# Side-chain substitutions in a minibinder against RecX

The target was regulatory protein RecX from Candidatus Berkelbacteria.

Target sequence: MRKKLKPLEYAFYLLKLRDRSIGEMEEKLCHREYLKEDISRTLAFLIEKDFLNDQRFAENFVRFKKTLKPVGKYYLQNKLMAKKIPKEIIDKVLRESGDQISEISEAVDRWLSHHKKLPKEKIYQNLARHLVARGFEWEKIRETIAEKIQMM

Starting binder sequence: GELARRHLEEALRLIMMIKAAPNDPEKRRRLRTILLAELFLALGYGATREAIEAVLDQVRGNLFPDEAAKIIRQVRKYLNEVEAAAQ

In silico complex, binder last:
Amino acid sequence: MRKKLKPLEYAFYLLKLRDRSIGEMEEKLCHREYLKEDISRTLAFLIEKDFLNDQRFAENFVRFKKTLKPVGKYYLQNKLMAKKIPKEIIDKVLRESGDQISEISEAVDRWLSHHKKLPKEKIYQNLARHLVARGFEWEKIRETIAEKIQMM
Amino acid sequence: GELARRHLEEALRLIMMIKAAPNDPEKRRRLRTILLAELFLALGYGATREAIEAVLDQVRGNLFPDEAAKIIRQVRKYLNEVEAAAQ
Repeated sequence: MRKKLKPLEYAFYLLKLRDRSIGEMEEKLCHREYLKEDISRTLAFLIEKDFLNDQRFAENFVRFKKTLKPVGKYYLQNKLMAKKIPKEIIDKVLRESGDQISEISEAVDRWLSHHKKLPKEKIYQNLARHLVARGFEWEKIRETIAEKIQMM
Repeated sequence: GELARRHLEEALRLIMMIKAAPNDPEKRRRLRTILLAELFLALGYGATREAIEAVLDQVRGNLFPDEAAKIIRQVRKYLNEVEAAAQ
């Protein structure tokens, strides 16, 4: 029979794969059915030794997601909430990540490059829906689409 | 034993990988996290103080001074905790 890893050993295995939020690590340890006292002790150790840091996780998560593709603040907020990051940290990280203008412009350009055959009169509605789904603010979406379409 | 040795060998590889990435702070941070985890695992599997200190000498010689000081402090603190618990 293969021996079940101790909570700290399992936590380190998970961390070697990628960074984890405190809430995600807690969920993984709970799913592995470790005792609650052992989970609490393991999390306290990982936090004390700086293996887990929700501020650092959120900053890196936002940076990584923006590298992959342009996304808005509402999308990032929802994903960070799902990782159980405290709201105070989420608000601070998103405030410090800057405005959405360059991200929206990039998202518009990428979308248009994949939808070159759409009639101009259908672009507004379809692009606006896409940008809302990506989590951008409506007022900035409207301004950016108007500017991009005017330049077409 | 064998598990402790494997983790110490991986720690040595990670030290060299960190040295090879002088201009990538996020890669260095991730590799330092993994390095620290490997050293803690080695200690948990019974690595001796002598073996750990030998790897810490490589940390001191190959990482930036502030990085090395932080890792050495954290590992020595944990080493002391493990030794105290064994008594």

All structures and binding outcomes described here were predicted by computation, and none was measured.

## Contacts of binder helices 2 and 4

The first variant combined Glu26Asp in binder helix 2 with Glu81Arg in helix 4. Glu26 had hydrogen-bonded to target Asn60 near the like-charged target Asp19, while Glu81 had grazed target Lys49. Our model estimated that the pair greatly diminished binding relative to the starting design, which remained the reference, the best design so far. No reliable complex was predicted, and the two effects could not be separated.

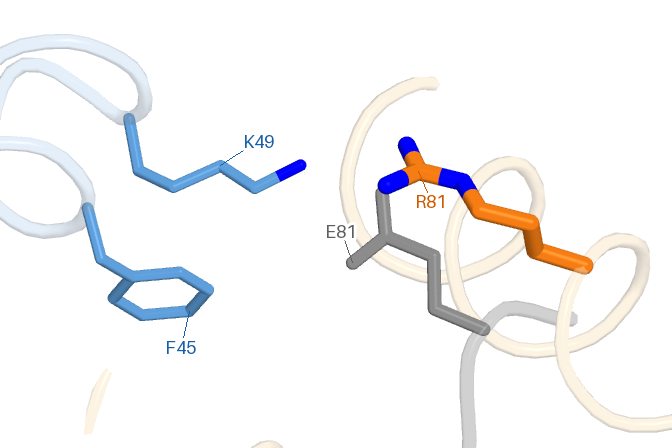
Glu81Arg laid onto the earlier pose, with the old side chain gray, the new one orange, and target Phe45 and Lys49 blue. These views use one predicted model apiece and draw its polar contacts as dashes; the description keeps to bonds found in a majority of the models.

Ala37Ser and Lys70Met changed a helix 2 residue resting against target Phe12 and a helix 4 residue salt-bridged to target Asp50. Together they raised predicted affinity, and this variant became the reference. Ser37 kept the contact with target Phe12, whereas Met70 had no persistent partner on the target. The salt bridge thus seemed dispensable, although the contacts did not explain the gain.

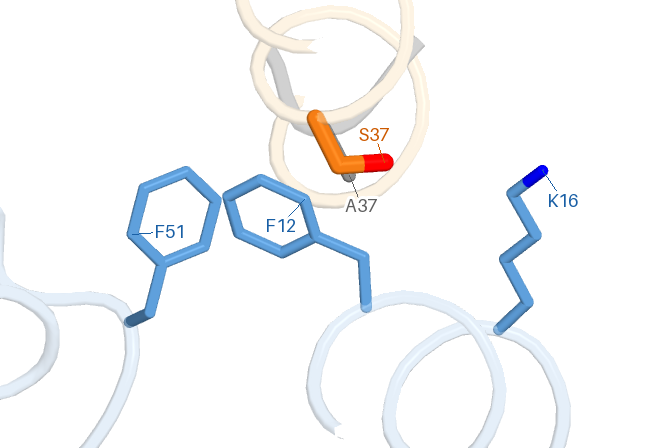
Ala37Ser beside target Phe12, Lys16 and Phe51.

Tyr45Glu and Tyr78Glu replaced two binder tyrosines, the first hydrogen-bonded to target Glu9 and the second lying against target Phe45. Compared with the reference, modelled binding was far weaker, with no dependable pose. A carboxylate might have repelled target Glu9 or made a poor neighbour for the target's phenyl ring, and either could account for the loss.

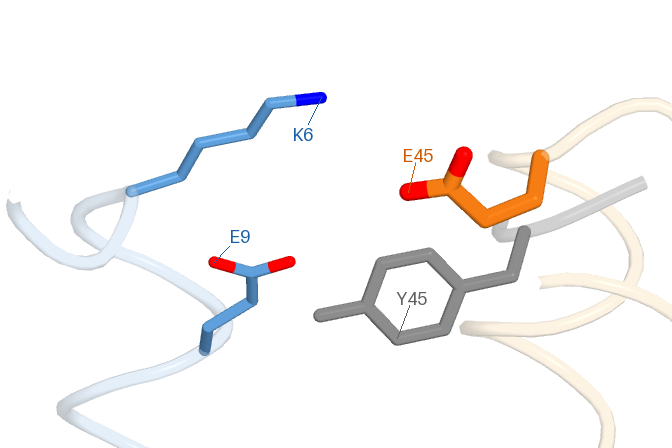
Tyr45Glu with target Lys6 and Glu9.

## The target loops bearing Asp19 and Phe51

Glu26Leu removed a binder carboxylate that sat close to the negative charge of target Asp19. Under this substitution, predicted binding was worse. Leu26 only brushed target Asn60 and Arg63, and binder Arg29 lost its salt bridge to target Asp19. Any relief of repulsion was apparently outweighed by disturbance of the surrounding polar contacts.

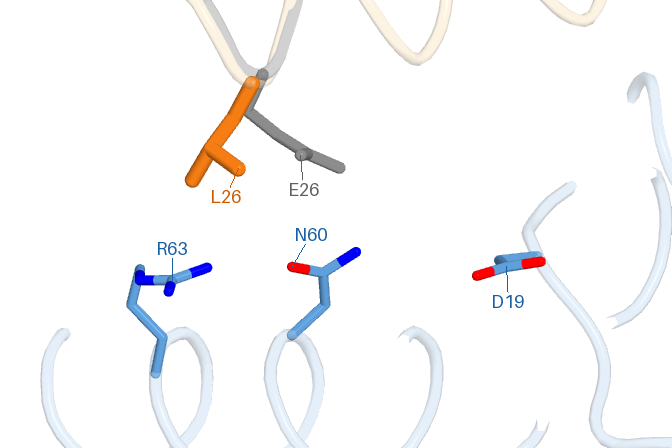
Glu26Leu among target Asp19, Asn60 and Arg63.

Arg30Gln altered a helix 2 arginine that hydrogen-bonded to the backbone of target Leu15 and Lys16, lay against target Arg18 and formed a salt bridge with target Asp19. This variant was expected to bind far more weakly than the reference, and it could not be placed with confidence. Glutamine can donate hydrogen bonds, but it probably lacked the reach and charge to engage the backbone and the carboxylate together.

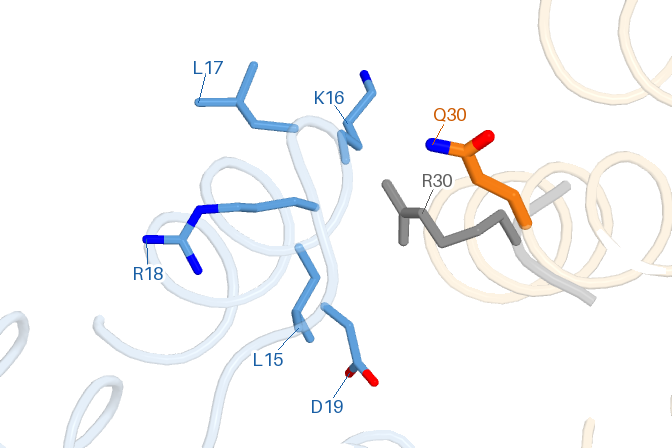
Arg30Gln beside target residues Leu15 to Asp19.

Arg30Asp reversed the charge of the same binder residue, which faced target Asp19 and the adjacent backbone. The model estimated a large loss of binding and gave no trustworthy pose. Aspartate would probably repel target Asp19, and its carboxylate has no hydrogen to donate to backbone carbonyls.

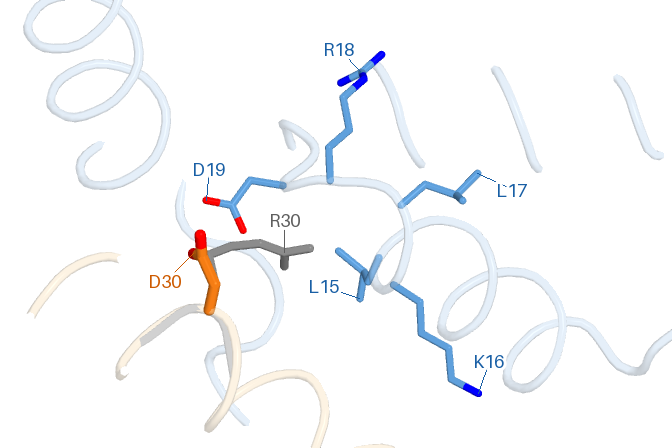
Arg30Asp laid onto the earlier pose, with target residues Leu15 to Asp19.

Thr33Ile in helix 2 was paired with Glu81Arg. In the reference, Thr33 rested on target Phe51, and Glu81 formed a salt bridge with target Lys49 close to target Glu48. The pair severely compromised predicted affinity and left the binding mode uncertain. Arg81 might have repelled target Lys49, which would also fit the first variant, but it was never tested alone.

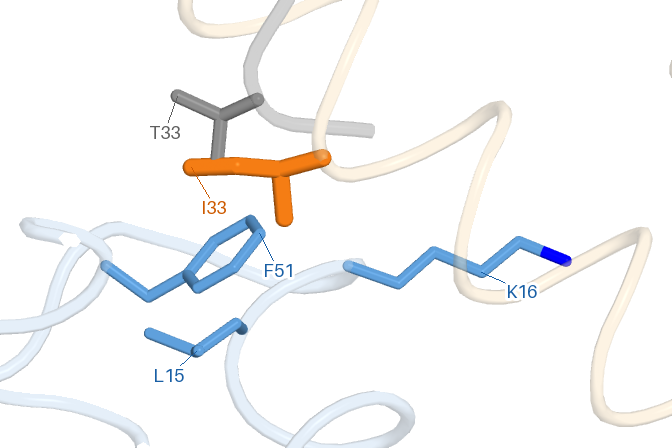
Thr33Ile with target Leu15, Lys16 and Phe51.

Arg29Glu in helix 2 came with Gln74Leu in helix 4. Arg29 had paired with target Asp19 while lying against the like-charged target Arg56, and Gln74 had scarcely reached target Lys49. Against the reference, computed binding was much weaker, and no convincing complex emerged. Turning attraction to target Asp19 into repulsion was a plausible cause, though Leu74 could have contributed.

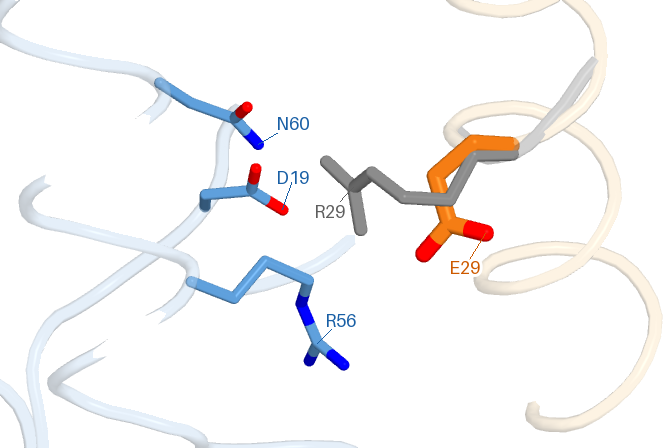
Arg29Glu laid onto the earlier pose, with target Asp19, Arg56 and Asn60.

## Charged side chains across the target surface

Glu38Trp exchanged a helix 2 glutamate, salt-bridged to target Lys16, for a large aromatic residue. With this substitution, predicted binding was far worse, and the binder's position was unresolved. The salt bridge could no longer form, but that need not have been the cause, since a rigid, bulky indole may simply have fitted this site poorly.

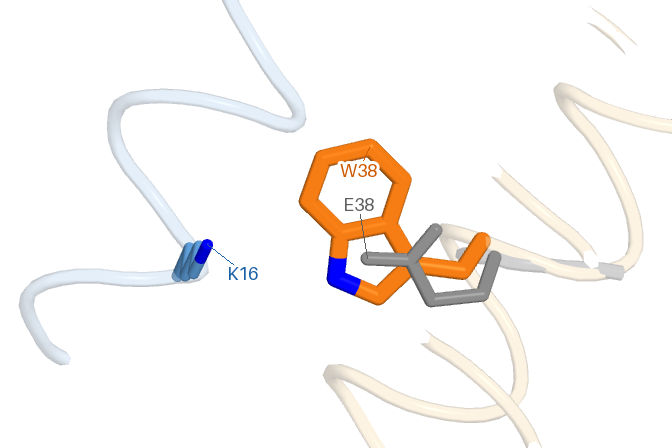
Glu38Trp next to target Lys16.

Ile34Asp and Tyr45His changed two helix 2 residues, one packed against target Lys16 and the other hydrogen-bonded to target Glu9. Binding was expected to be far weaker than that of the reference, and no reliable contacts could be assigned. Aspartate may have lost nonpolar packing along the target lysine, or the shorter histidine may have fallen short of the target glutamate.

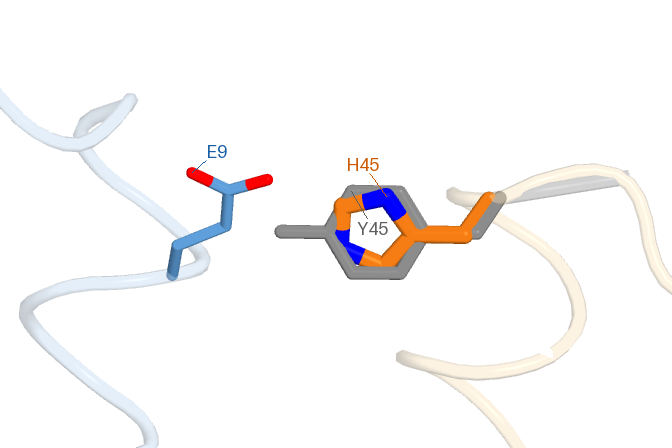
Tyr45His laid onto the earlier pose, with target Glu9.

Arg29Asn shortened and neutralised the binder side chain that paired with target Asp19 and leaned on target Arg56. Our model estimated that it sharply diminished binding, and found no settled pose. Because this substitution stood alone, it suggested that the length or charge of Arg29 mattered in its own right, despite the positive charge nearby.

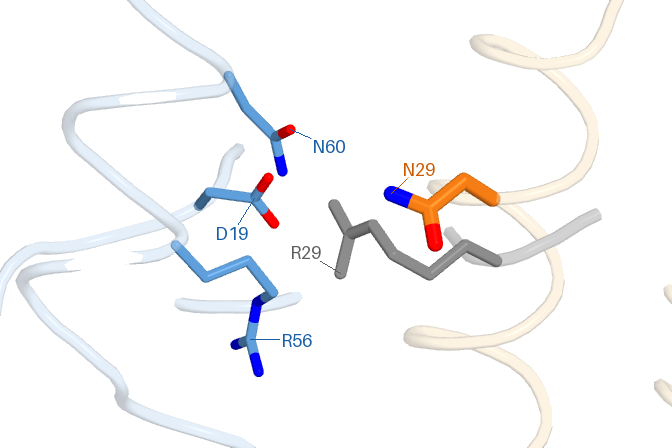
Arg29Asn with target Asp19, Arg56 and Asn60.

Leu43Ile and Lys77Ile were introduced together. Leu43 in helix 2 had no lasting target contact, while Lys77 in helix 4 formed a salt bridge with target Glu48 but also lay near target Lys49. The pair boosted predicted affinity, and both were carried into the new reference. Ile43 likewise had no steady partner, and Ile77 lightly touched target Lys49. Relief of repulsion between the lysines may have helped, as may altered packing within the binder at position 43.

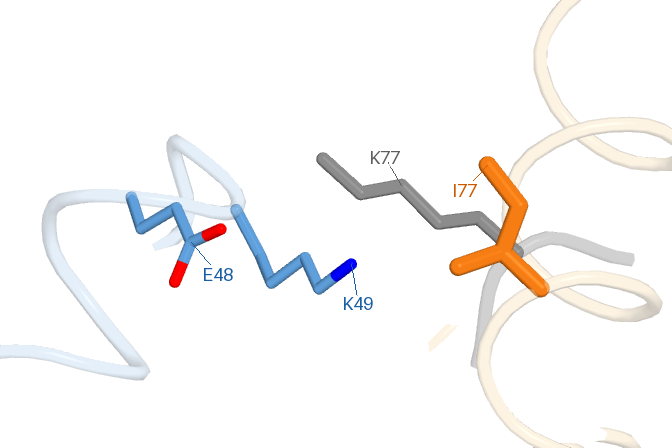
Lys77Ile beside target Glu48 and Lys49.

Arg30His replaced the binder arginine that engaged target Arg18, Asp19 and the backbone of Leu15 and Lys16. Relative to the reference, modelled binding was far weaker. His30 retained only the hydrogen bond to the target Lys16 backbone. Binder Arg29 also lost its salt bridge to target Asp19, and binder Glu26 no longer approached that aspartate or bonded to target Asn60. Arg30 therefore appeared to hold its neighbours in place as well as making its own contacts.

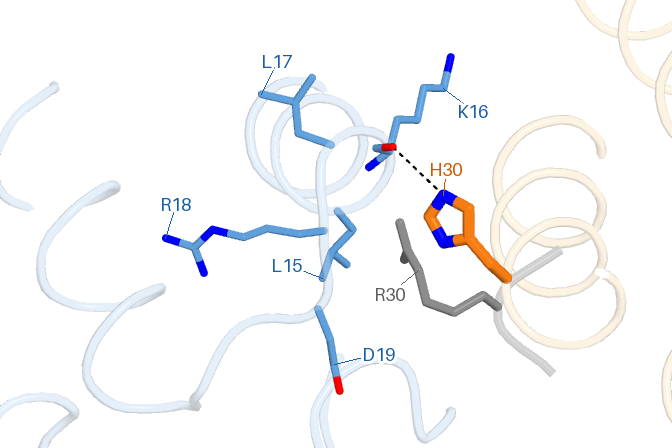
Arg30His beside target residues Leu15 to Asp19.

## The target's phenylalanine patch and its borders

Leu36Val and Tyr78Phe trimmed binder residues that rested on target Phe51 and Phe45, respectively. Under these substitutions, predicted binding was much worse, and the complex could not be modelled reliably. Valine may have been too short to reach its partner, or the tyrosine hydroxyl may have had a role that the contacts did not reveal.

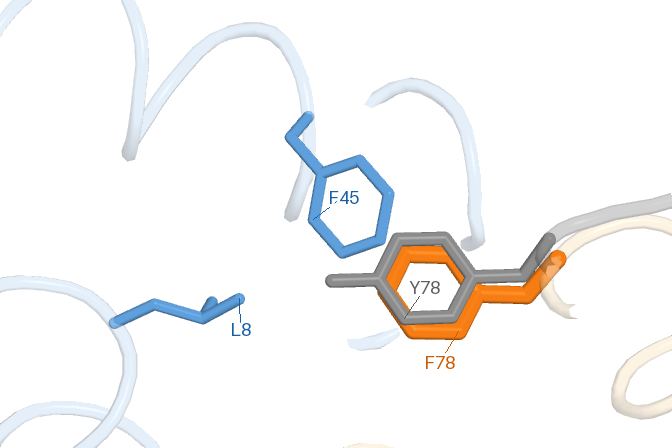
Tyr78Phe with target Leu8 and Phe45.

Ile34Val and Phe40Asn both lay in helix 2. Ile34 had contacted target Lys16, and Phe40 had nestled among target Phe12, Phe45, Lys49 and Phe51. This variant was expected to bind far less well than the reference, and had no well-defined pose. A small polar amide would fill that largely aromatic site poorly, making Phe40Asn the likelier cause, although its effect was not isolated.

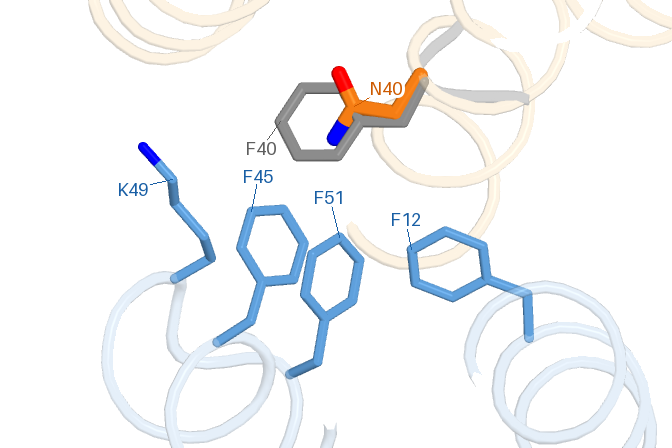
Phe40Asn laid onto the earlier pose, with target Phe12, Phe45, Lys49 and Phe51.

Leu41Lys and Tyr45Asn affected successive turns of helix 2. Leu41 had lain against target Glu9 and Phe12, and Tyr45 had both packed against and hydrogen-bonded to that glutamate. The model estimated a steep fall in binding and offered no credible arrangement. Lysine could in principle pair with target Glu9, but a charge beside target Phe12, or the loss of the tyrosine's reach, may have cost more.

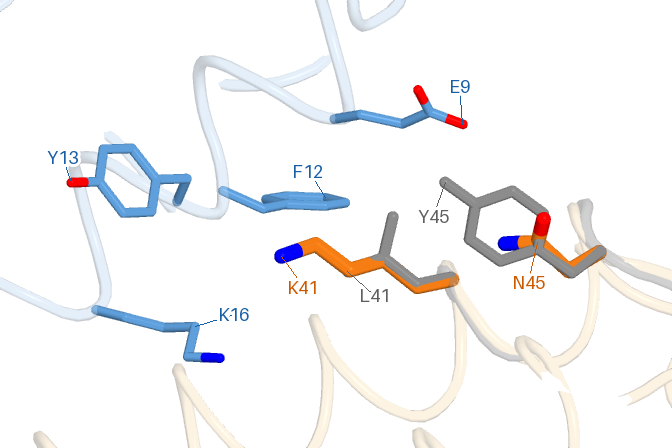
Leu41Lys and Tyr45Asn laid onto the earlier pose, with target Glu9, Phe12, Tyr13 and Lys16.

Leu36Arg put a long, charged side chain where the binder leucine had touched target Phe51. It increased predicted affinity, and the variant became the reference. Arg36 still lay against target Phe51 and added hydrogen bonds to the backbone of target Lys49 and Asp50. Its aliphatic stem probably stood in for leucine while its guanidinium reached the carbonyls. This apparently outweighed the loss of the hydrogen bond from binder Glu26 to target Asn60, and of the packing of binder Arg29 and Thr33 against target Arg56 and Phe51, respectively.

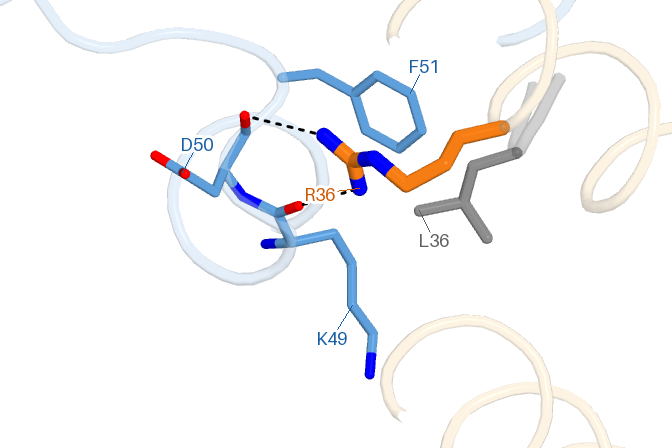
Leu36Arg with target Lys49, Asp50 and Phe51.

Thr33Trp enlarged a binder residue that now only skimmed target Phe51. Compared with the reference, computed binding was far weaker. Trp33 hydrogen-bonded to the target Leu15 backbone and pressed against target Leu15, Phe51 and Arg56, and binder Tyr45 gained packing against target Glu9. However, binder Arg29 lost its salt bridge to target Asp19 and its proximity to target Arg56, while binder Glu26 also parted from the aspartate. The indole may have wedged this end of the helix away from more valuable partners.

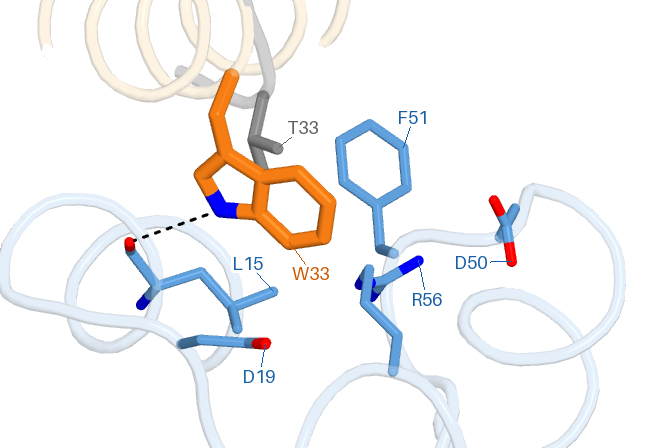
Thr33Trp among target Leu15, Asp19, Asp50, Phe51 and Arg56.

Glu38Arg reversed the charge of the binder residue salt-bridged to target Lys16. Predicted binding was essentially unaffected, and the reference kept Glu38. Arg38 sat near the like charge of that lysine without evident penalty. The salt bridge thus seemed to contribute little, and the earlier loss with tryptophan more likely reflected its shape or hydrophobicity.

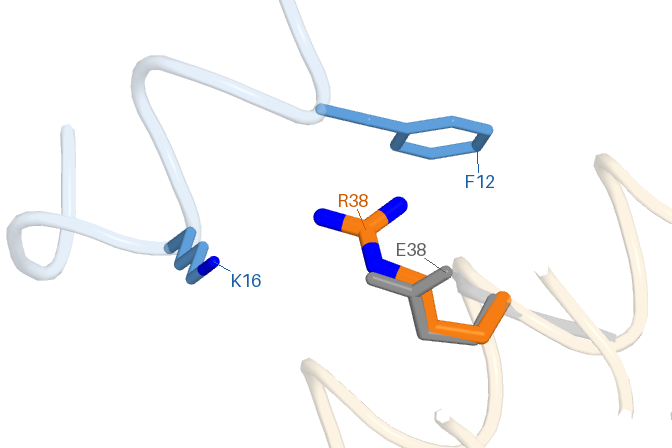
Glu38Arg with target Phe12 and Lys16.

## The interface as a whole

The best design carried Leu36Arg, Ala37Ser, Leu43Ile, Lys70Met and Lys77Ile. It was predicted to bind far better than the starting design, with a confidently modelled interface.

Final binder sequence: GELARRHLEEALRLIMMIKAAPNDPEKRRRLRTILRSELFLAIGYGATREAIEAVLDQVRGNLFPDEAAMIIRQVRIYLNEVEAAAQ

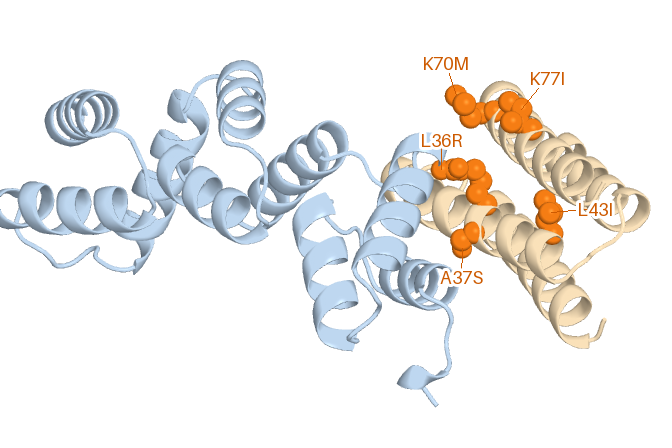
The final complex, with the target pale blue, the binder pale orange and the side chains that differ from the start as orange spheres.

The predictions favoured an interface carried mainly by binder helix 2. Arginines at positions 29 and 30 paired with target Asp19, with Arg30 also gripping the target backbone, and every variant that replaced either fared far worse. Against target Phe12, Phe45 and Phe51, the favoured binder presented aromatic Phe40 and Tyr78, aliphatic Leu41 and a small residue at 37. Binder Ile34 lay on target Lys16, and binder Tyr45 reached target Glu9. The evidence for these six positions came only from paired substitutions. Arg36, combining nonpolar packing with backbone hydrogen bonds, gave the only gain traceable to a single substitution.

The predictions argued against tryptophan at binder positions 33 and 38, leucine at 26 and, less certainly, arginine at 81 or polar replacements for the large residues at 34, 40, 41, 45 and 78. Salt bridges differed in value: those from binder positions 70 and 77 were given up in variants with better predicted binding, and position 38 accepted a flexible side chain of either charge. Overall, the models favoured keeping the target's aromatic patch covered and both arginines engaged with target Asp19, and adding contacts only where they left that arrangement intact.